The target is a bacterial ASCH domain-containing protein.

Target sequence: MDEPTPTDQEQSRRDRAIAAFWADARIRGKLNRIEVYAGGQVSDTLPPPAWSFGDEDDPATADRLLELVLDGRKTATASAYRDYEEEARQRGPGPGDDGPGDTLTRAGVDLDLALPEPGLLSIILDGAGQPRALVRITDVQVCRFADVTEEHARLEGEGDQSLEEWRAVHRDAFAATAPHGEPVDDDTLVVLERFEVLVPASARRAARRHT

Starting binder sequence: SDESDVTRALIERVRRDYREAQGEGKGYRNPRSAYFAWRWAFKRVLADTDDEDDRERLRALMRFQRLDAD

Backbone model:
């Protein structure tokens, strides 16, 4: 609340950079062959969700994890499910009408969680907020922390890529961001995303070499 | 054409509301905040849109980002 908002000029510059990246990435990622009519013509001006790894005050982590993606070593990421619940609680059910997806059963107990689905595109930003990669979500799982696999840990590309190191790092990371100071235990739910890199082509090629 | 102008105006409203939903920088600091800002913007514009053809255009825009077409 006390922190000033970015100026309209700063936001506009970031939005223009993302839009320019998206326009180029659609061509380089060969997405123009699969555009749905009506939505496809409009997609040139509506980039997919853009985000960076890490928290808002950790641009070094954002840069480090993005480097793993660009080197083809990172094709998965993880979040704590409770962070999705807290975000949904803070934003509320959302304004307005029954658009696509709002008739989803409300399986989340009155919360409209914005969990990603396979097929979703994302633009990954670096620590300075600049667009650097276009990815497509290929798999989304919600599971217990204890049920995360060695394969997932390997796909995250961090450290020695072992499950043991993954657990140590993520136990600390998820505990540090817990909305109510909750500990991380075996039953803590996590959201696992796998993704493929579409742009840049060098990252896409590098990722294929590691798999 | 008038249809192209209407679609462009809807896009601009979605873009504006997406920027607003990003708030004071939170909308792109992690994937979940970006996903919420995206969905929130579409839902807000849809809630303010009475014309059924325009509502269908908005729904098509939402579906496109999923790359679900074969």
């Amino acid at each position: 609340m006390d922190e000033p908002t970015p100026t309209d000029q700063e936001q506009s510059r970031r939005d223009r950079a993302i839009a320019a990246f998206w326009a180029d990435a659609r061509i380089r990622g060969k997405l123009n062959r699969i555009e749905v009519y009506a939505g496809g013509q409009v997609s040139d001006t509506l980039p997919p969700p853009a985000w960076s790894f890490g928290d808002e005050d950790d641009p070094a982590t954002a840069d480090r994890l993005l480097e793993l993606v660009l080197d083809g070593r990172k094709t998965a990421t993880a979040s704590a499910y409770r962070d999705y619940e807290e975000e949904a609680r803070q934003r509320g059910p959302g304004p307005g009408d029954d658009g696509p997806g709002d008739t989803l059963t409300r399986a989340g107990v009155d919360l409209d969680l914005a969990l990603p689905e396979p097929g979703l595109l994302s633009i990954i930003l670096d620590g300075a907020g600049q667009p650097r990669a276009l990815v497509r979500i290929t798999d989304v799982q919600v599971c217990r922390f204890a049920d995360v696999t060695e394969e997932h840990a390997r796909l995250e590309g961090e450290g020695d890529q072992s499950l043991e190191e993954w657990r140590a790092v993520h136990r600390d990371a998820f505990a540090a961001t817990a909305p109510h100071g909750e500990p991380v235990d075996d039953d803590t739910l996590v959201v696992l995303e796998r993704f493929e890199v579409l742009v840049p082509a060098s990252a896409r090629r590098a990722a294929r070499r590691h798999t | 054409s008038d249809e192209s102008d209407v679609t462009r105006a809807l896009i601009e409203r979605v873009r504006r509301d997406y920027r607003e939903a990003q708030g004071e920088g939170k909308g792109y600091r992690n994937p979940r905040s970006a996903y919420f800002a995206w969905r929130w913007a579409f839902k807000r514009v849809l809630a303010d849109t009475d014309d059924e053809d325009d509502r269908e255009r908005l729904r098509a825009l939402m579906r496109f980002q999923r790359l679900d077409a074969d």

All structures and binding outcomes here are computed predictions, with no experimental measurements behind them.

## Design 1

Y28F+N30P+F36R+W38M changes four binder residues. On the target, Y28 contacts R14, S52 and L125; N30 grazes W51; F36 lies against E87, A88, R91, L113 and A114; and W38 covers L46 and P49. Predicted affinity increases over the starting binder, and all four mutations carry forward.

The binder shifts, bringing F28 against target G54–E56, while M38 retains P49. R36 hydrogen-bonds to the target backbone at D112 and L113. Phenylalanine cannot donate such bonds, so they may contribute, although no mutation is isolated.

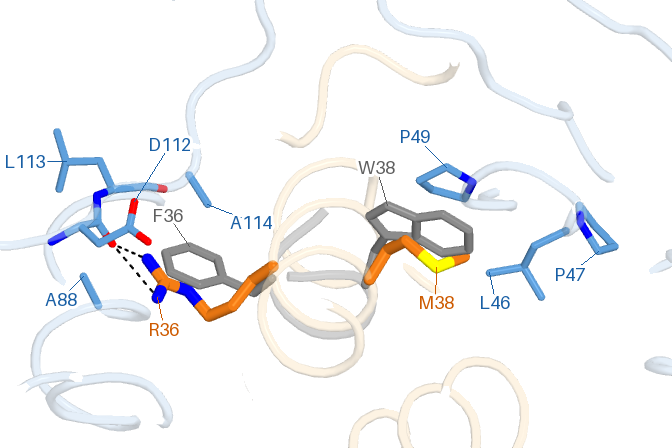
F36R and W38M near target L46, P49, D112 and L113, with old side chains gray, new ones orange and target residues blue. Only one of the repeated predictions is pictured each time, with dashes for its possible hydrogen bonds; the text follows the consensus of the predictions, so the two can differ.

## Design 2

L67G+A69D alters the binder's tail, where L67 skims target L120 and A69 has no stable partner. The binder bearing it is predicted to fall far short of the best design so far. G67 forms a backbone hydrogen bond to target R136, and D69 brushes I34. Glycine may leave the tail too flexible, but the contacts explain little.

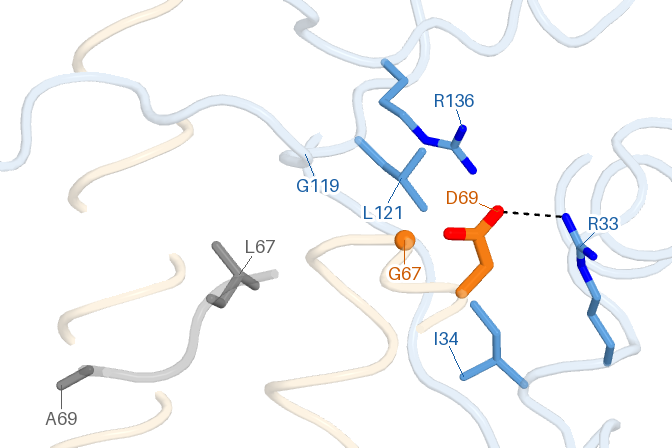
L67G and A69D near target I34, L121 and R136, with the old binder superposed on the new pose.

## Design 3

In E24N+K26E+R36H+M38R, binder E24 sits near the like-charged target D8, K26 grazes R14 and E56, R36 bonds to the D112–L113 backbone, and M38 contacts P49. With these mutations, the binder is expected to bind much less tightly. The pose moves and H36 lacks the backbone bonds, perhaps for want of reach. R38 also places a charge against nonpolar target P49.

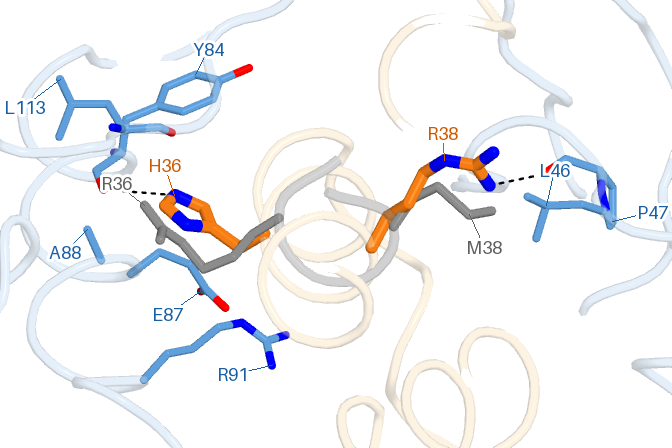
R36H and M38R near target L46, E87, R91 and L113.

## Design 4

R19N+K26P+F28Y+S33N replaces binder residues that form a salt bridge with target D15 (R19), skim E56 (K26), rest on G54–E56 (F28) and hydrogen-bond to E87 (S33). This variant may well bind far less tightly than the best design so far. In a shifted pose, N19 hydrogen-bonds to target D15, but P26 has no partner, and Y28 and N33 make only marginal contact. Looser packing of the binder's loop is one possible cause.

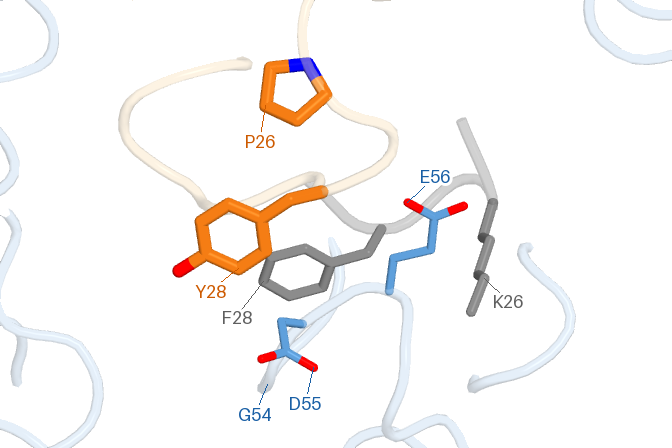
F28Y and K26P near target G54, D55 and E56, with the old binder superposed on the new pose.

## Design 5

R19D+F64G removes the binder's R19 salt bridge to target D15 and the F64 ring lying against target W22, I34, E35 and L121. Computationally, this binder compares favorably with the best design so far, and both mutations are kept.

D19 faces a like charge at target D15 and G64 makes little contact, so neither obviously helps directly. However, binder Q65 gains hydrogen bonds to the target backbone at P47 and L121, and R66 gains a salt bridge to E117. Removing the ring may let the tail settle into these interactions.

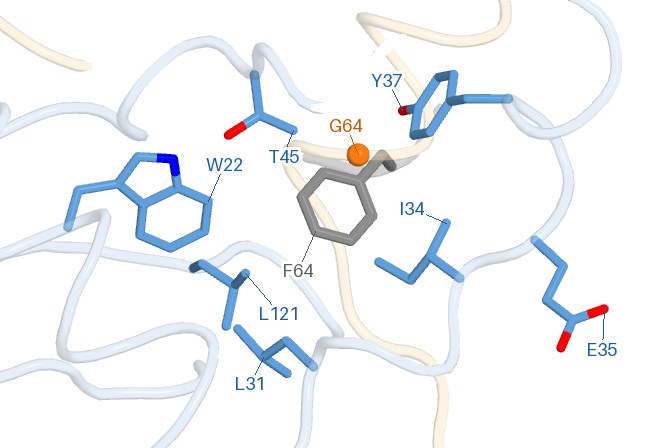
F64G near target W22, I34, E35 and L121.

## Design 6

F28R+A34S+R36Y+W40S changes the binder's contacts with target G54–D57 (F28), W51 (A34), the D112–L113 backbone (R36) and G94 (W40). The computed binding call is greatly weakened. The binder shifts, R28 retains only target D57, and S34 scarcely meets W51. S40 hydrogen-bonds to target R91, but Y36 lacks arginine's backbone bonds, again suggesting that they matter.

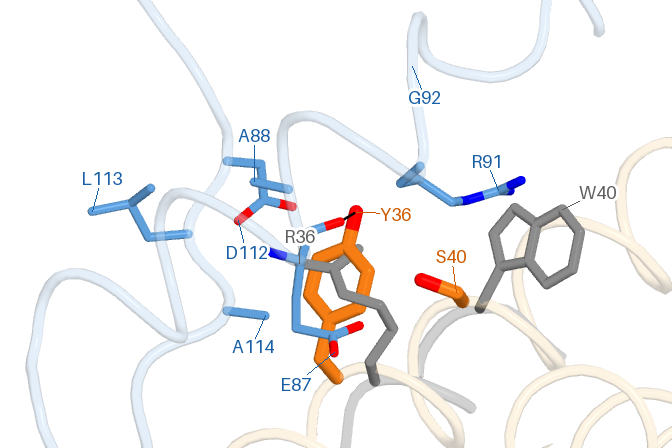
R36Y and W40S near target E87, R91, D112 and L113.

## Design 7

In Y18F+F28Y+R29D+Y35Q, binder Y18 and R29 bond to the target backbone at A50 and S52, and F28 lies along G54–D57. Y35 occupies a largely hydrophobic target patch including P49, W51 and L120, and hydrogen-bonds to E193. Predicted affinity drops sharply. In the altered pose, all three bonds disappear, Y28 loses steady contact and Q35 only skims the patch. Several anchors probably fail together.

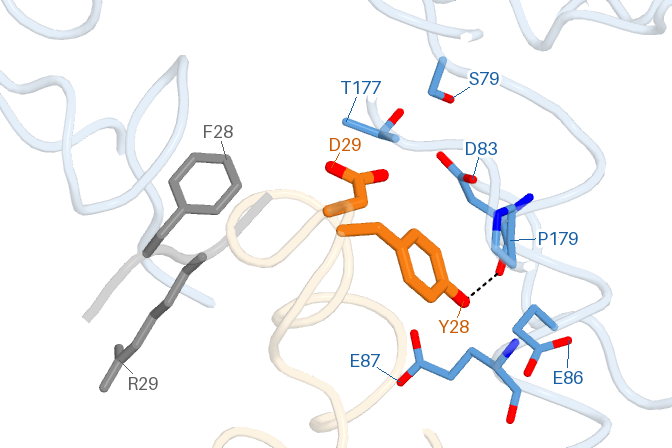
F28Y and R29D near target S79, D83 and E87, with the old binder superposed on the new pose.

## Design 8

R8Q+Q65N changes binder R8, which forms a salt bridge with target D44, and Q65, which bonds to the target backbone at L46, P47 and L121. This binder is predicted to underperform the best design so far by a wide margin. No reliable pose emerges. Asparagine is one methylene shorter than glutamine and might not reach target L46 and P47, but this cannot be confirmed.

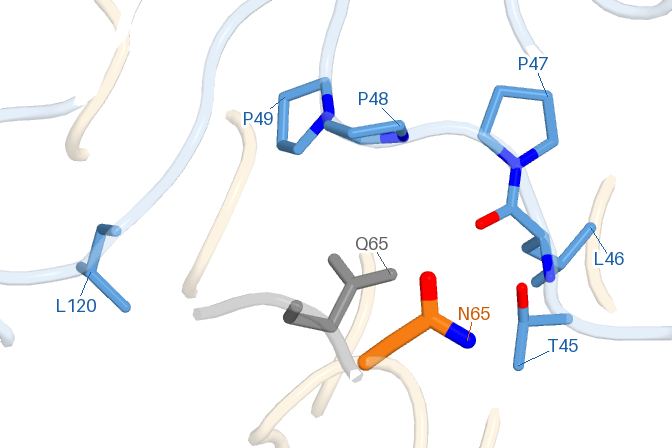
Q65N near target L46, P47 and P48.

## Design 9

K26W+Y35F+R39N+L67Q replaces the binder's unengaged K26, the Y35 that bonds to target E193, the R39 that pairs with D112, and the L67 that meets L31, L121 and R136. Much weaker binding is expected. W26 finds no partner, and Q67 keeps most of leucine's contacts. F35 cannot hydrogen-bond to target E193 and N39 loses the salt bridge, so unpartnered target carboxylates are a plausible cause.

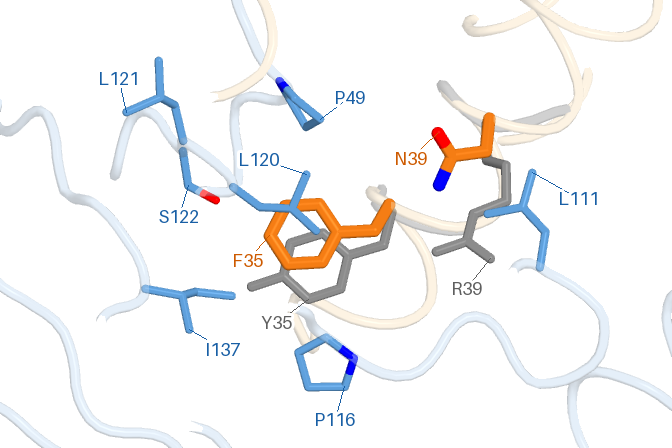
Y35F and R39N near target P49, L111, L120 and I137.

## Design 10

E3D+L46I+Q65W+L67T alters two binder residues without stable contacts, E3 and L46, along with Q65 and L67, which bond to the target backbone at L121 and G119. This variant may well bind far less tightly than the best design so far. Both bonds survive and W65 adds contact with target P48 and P49, but T67 loses L31. The pose shifts and binder V14 and Y18 lose contacts, possibly to accommodate the bulky tryptophan.

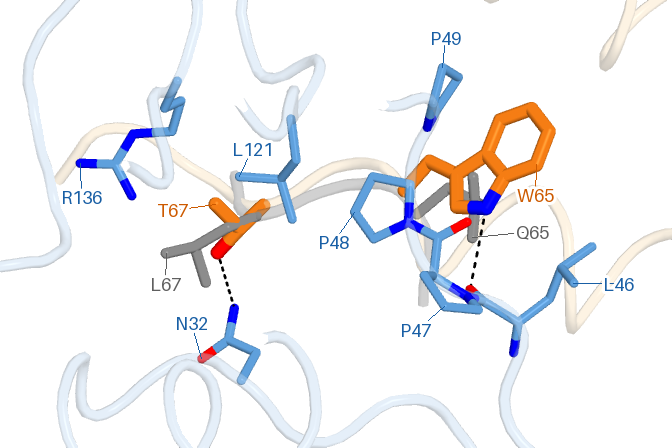
Q65W and L67T near target P48, P49, L121 and R136.

## Design 11

P31K+G64I changes binder P31, which rests on target W51, and G64, which grazes W22 and L121. Computationally, this binder compares unfavorably with the best design so far. K31 keeps target W51 and forms a salt bridge with E193, while binder Y35 loses its bond to that glutamate, suggesting competition. I64 meets target I34 and T45, and the restored bulk may also cost something.

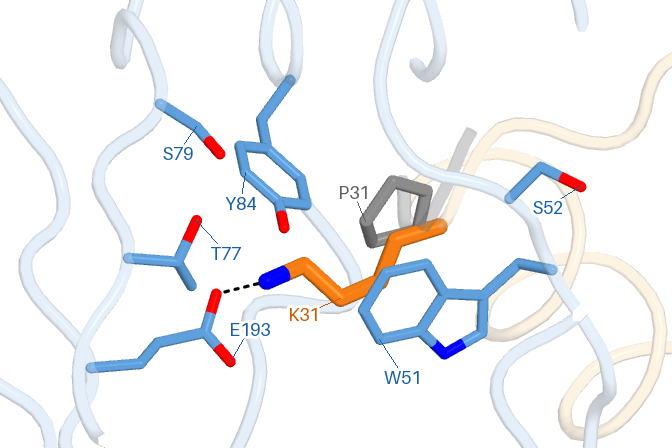
P31K near target W51, S79 and E193.

## Design 12

S4E+T7I+A60R+L67G replaces three binder residues lacking steady contacts, plus L67, which lies against target L31, L121 and R136. The predicted binding call is much weaker. The pose changes, and I7 and R60 add only glancing contacts. G67 keeps its backbone bond to target G119 but loses all of leucine's packing, which probably helps secure the tail.

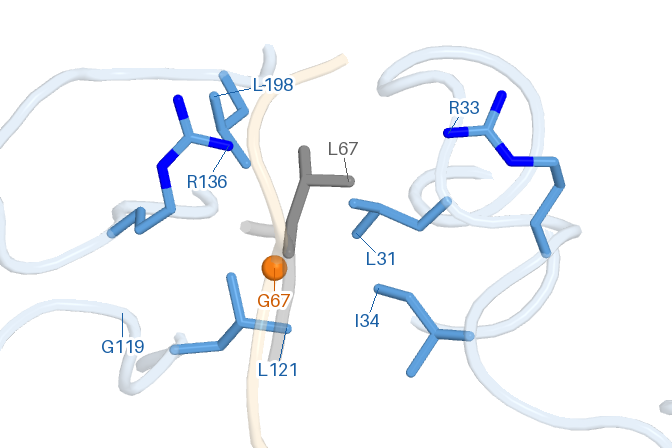
L67G near target L31, G119, L121 and R136.

## Design 13

F28Y+A60V changes binder F28, which lies along target G54–D57, and A60, which has no steady partner. Predicted affinity is greatly decreased. V60 reaches target A38, and Y28 contacts D55 and T177, but binder R29, R32 and A34 lose interactions with target S52, E87 and W51. The added hydroxyl may unsettle the loop, consistent with the other Y28 designs, although valine could also contribute.

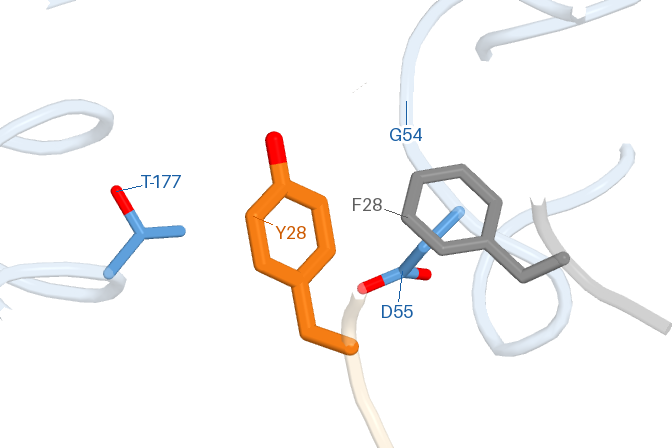
F28Y near target G54, D55 and T177, with the old binder superposed on the new pose.

## Design 14

In Q22E+R66Y, binder Q22 grazes target R91, while R66 forms a salt bridge with E117 and bonds to the P118 backbone. This binder is predicted to perform far below the best design so far. E22 remains peripheral, and in a shifted pose Y66 lies against target L31, I34 and L121. These hydrophobic contacts apparently cannot replace arginine's polar anchoring.

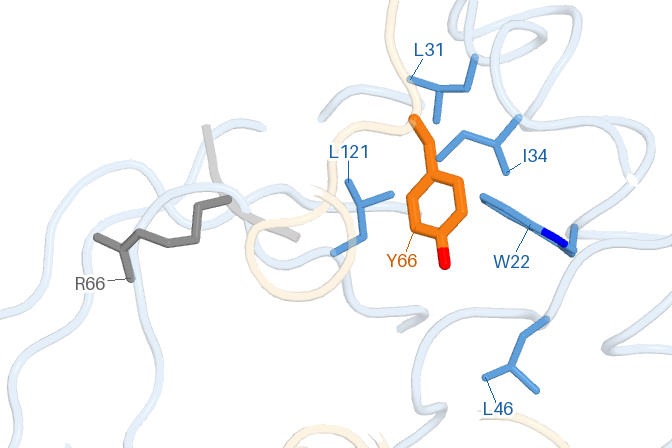
R66Y near target L31, I34 and L121, with the old binder superposed on the new pose.

## Design 15

R8K+M38L changes binder R8, paired with target D44, and M38, which rests on L46 and P49. With these mutations, the binder is expected to bind much less tightly. Its placement is too uncertain to assign contacts. Branched leucine may fit less readily than flexible methionine, but the cause is unresolved.

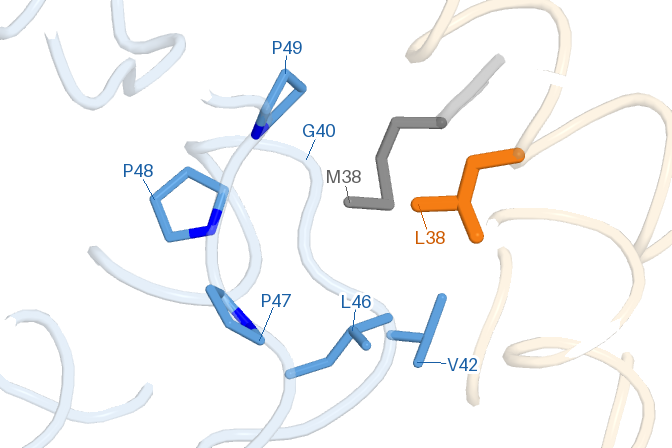
M38L near target L46, P47 and P49.

## Design 16

In R15P+Y18L+K43R+L46K, binder R15 brushes target L46, Y18 bonds to the A50 backbone, and K43 pairs with D97. The binder's own L46 has no stable target contact. This variant may well bind far more weakly than the best design so far. No dependable pose results, so contacts offer no explanation, though proline could disrupt the binder's first helix.

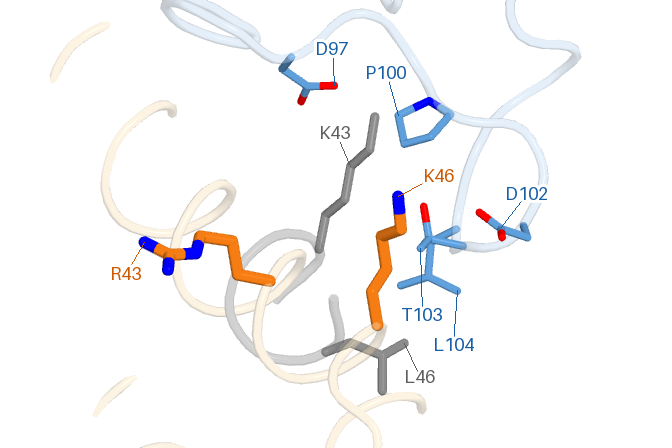
K43R and L46K near target D97, D102 and L104, with the variant superposed on the earlier design's pose.

## Design 17

R8Q+P31K+S33N+Y35R changes the binder's contacts with target D44 (R8), W51 (P31), E87 (S33), and E193 and its hydrophobic surroundings (Y35). Computationally, this binder compares favorably with the best design so far, and all four mutations carry forward.

Q8 hydrogen-bonds to target D44, and N33 only skims R91. K31 keeps target W51 and bonds to S79, while K31 and R35 both form salt bridges with E193. This pairing may outweigh the lost tyrosine packing. R8Q and P31K each appeared in designs predicted to be weaker, so the accompanying mutations evidently matter.

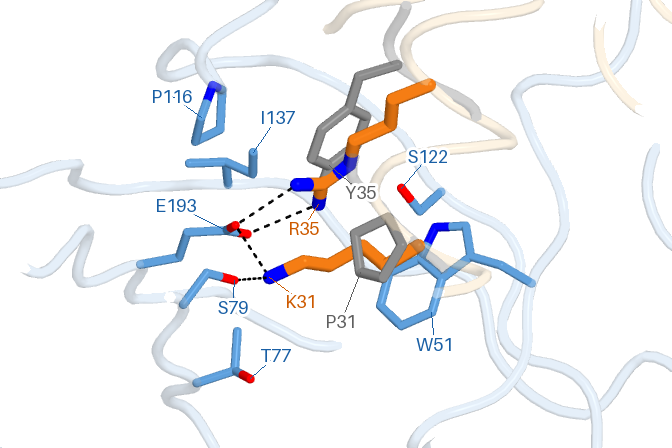
Y35R and P31K near target W51, S79 and E193.

## Design 18

T7Y+A34L+Q65Y+R66F enlarges binder T7 and A34, which contact target D44 and W51. It also replaces Q65, bonded to the target backbone at L46, P47 and L121, and R66, paired with E117. The computed binding call is severely weakened. No trustworthy pose is found, so crowding and the loss of polar anchors remain only possible causes.

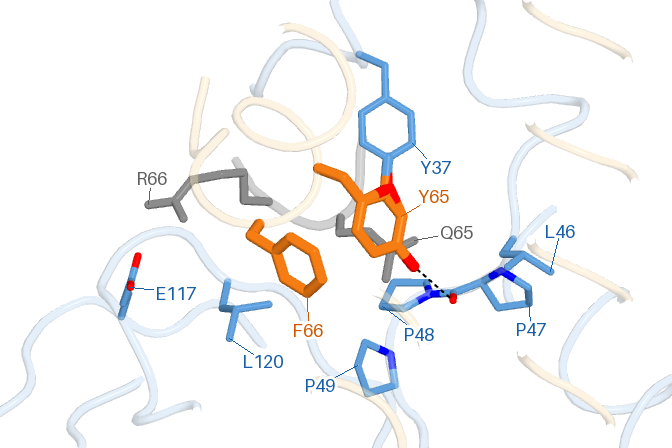
Q65Y and R66F near target L46, P47, E117 and L120.

## Final design

Design 17 is the best overall and is predicted to bind far better than the starting binder, with a confidently modelled interface. It carries R8Q+R19D+Y28F+N30P+P31K+S33N+Y35R+F36R+W38M+F64G.

Final binder sequence: SDESDVTQALIERVRRDYDEAQGEGKGFRPKRNARRAMRWAFKRVLADTDDEDDRERLRALMRGQRLDAD

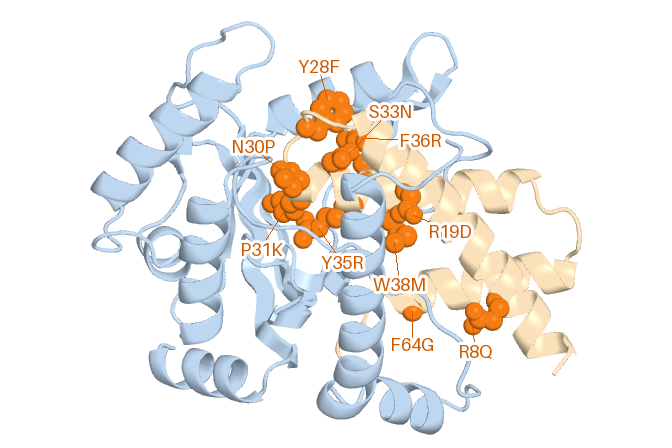
The final complex, with the target pale blue, the binder pale orange and side chains that differ from the start as orange spheres.

Because mutations always come in groups, preferences at single positions are inferences. The predictions favor long, positively charged side chains along the binder's second helix: K31 and R35 for target E193, R32 for D83 and E87, R39 for D112 and E117, and K43 for D112. Arginine at binder position 36 supplies hydrogen bonds to the target backbone at D112 and L113. Nonpolar contacts complete this face, with phenylalanine at 28 in the preceding loop, a small alanine at 34 against target W51, and methionine at 38 against L46 and P49.

Toward the binder's tail, the predictions favor glycine at 64, glutamine at 65 to bond with the target backbone, arginine at 66 for target E117, and leucine at 67 against target L31, I34 and R136. They argue against tyrosine at 28, aromatic residues at 36, 65 or 66, glycine at 67, and replacements at 35 that cannot engage target E193.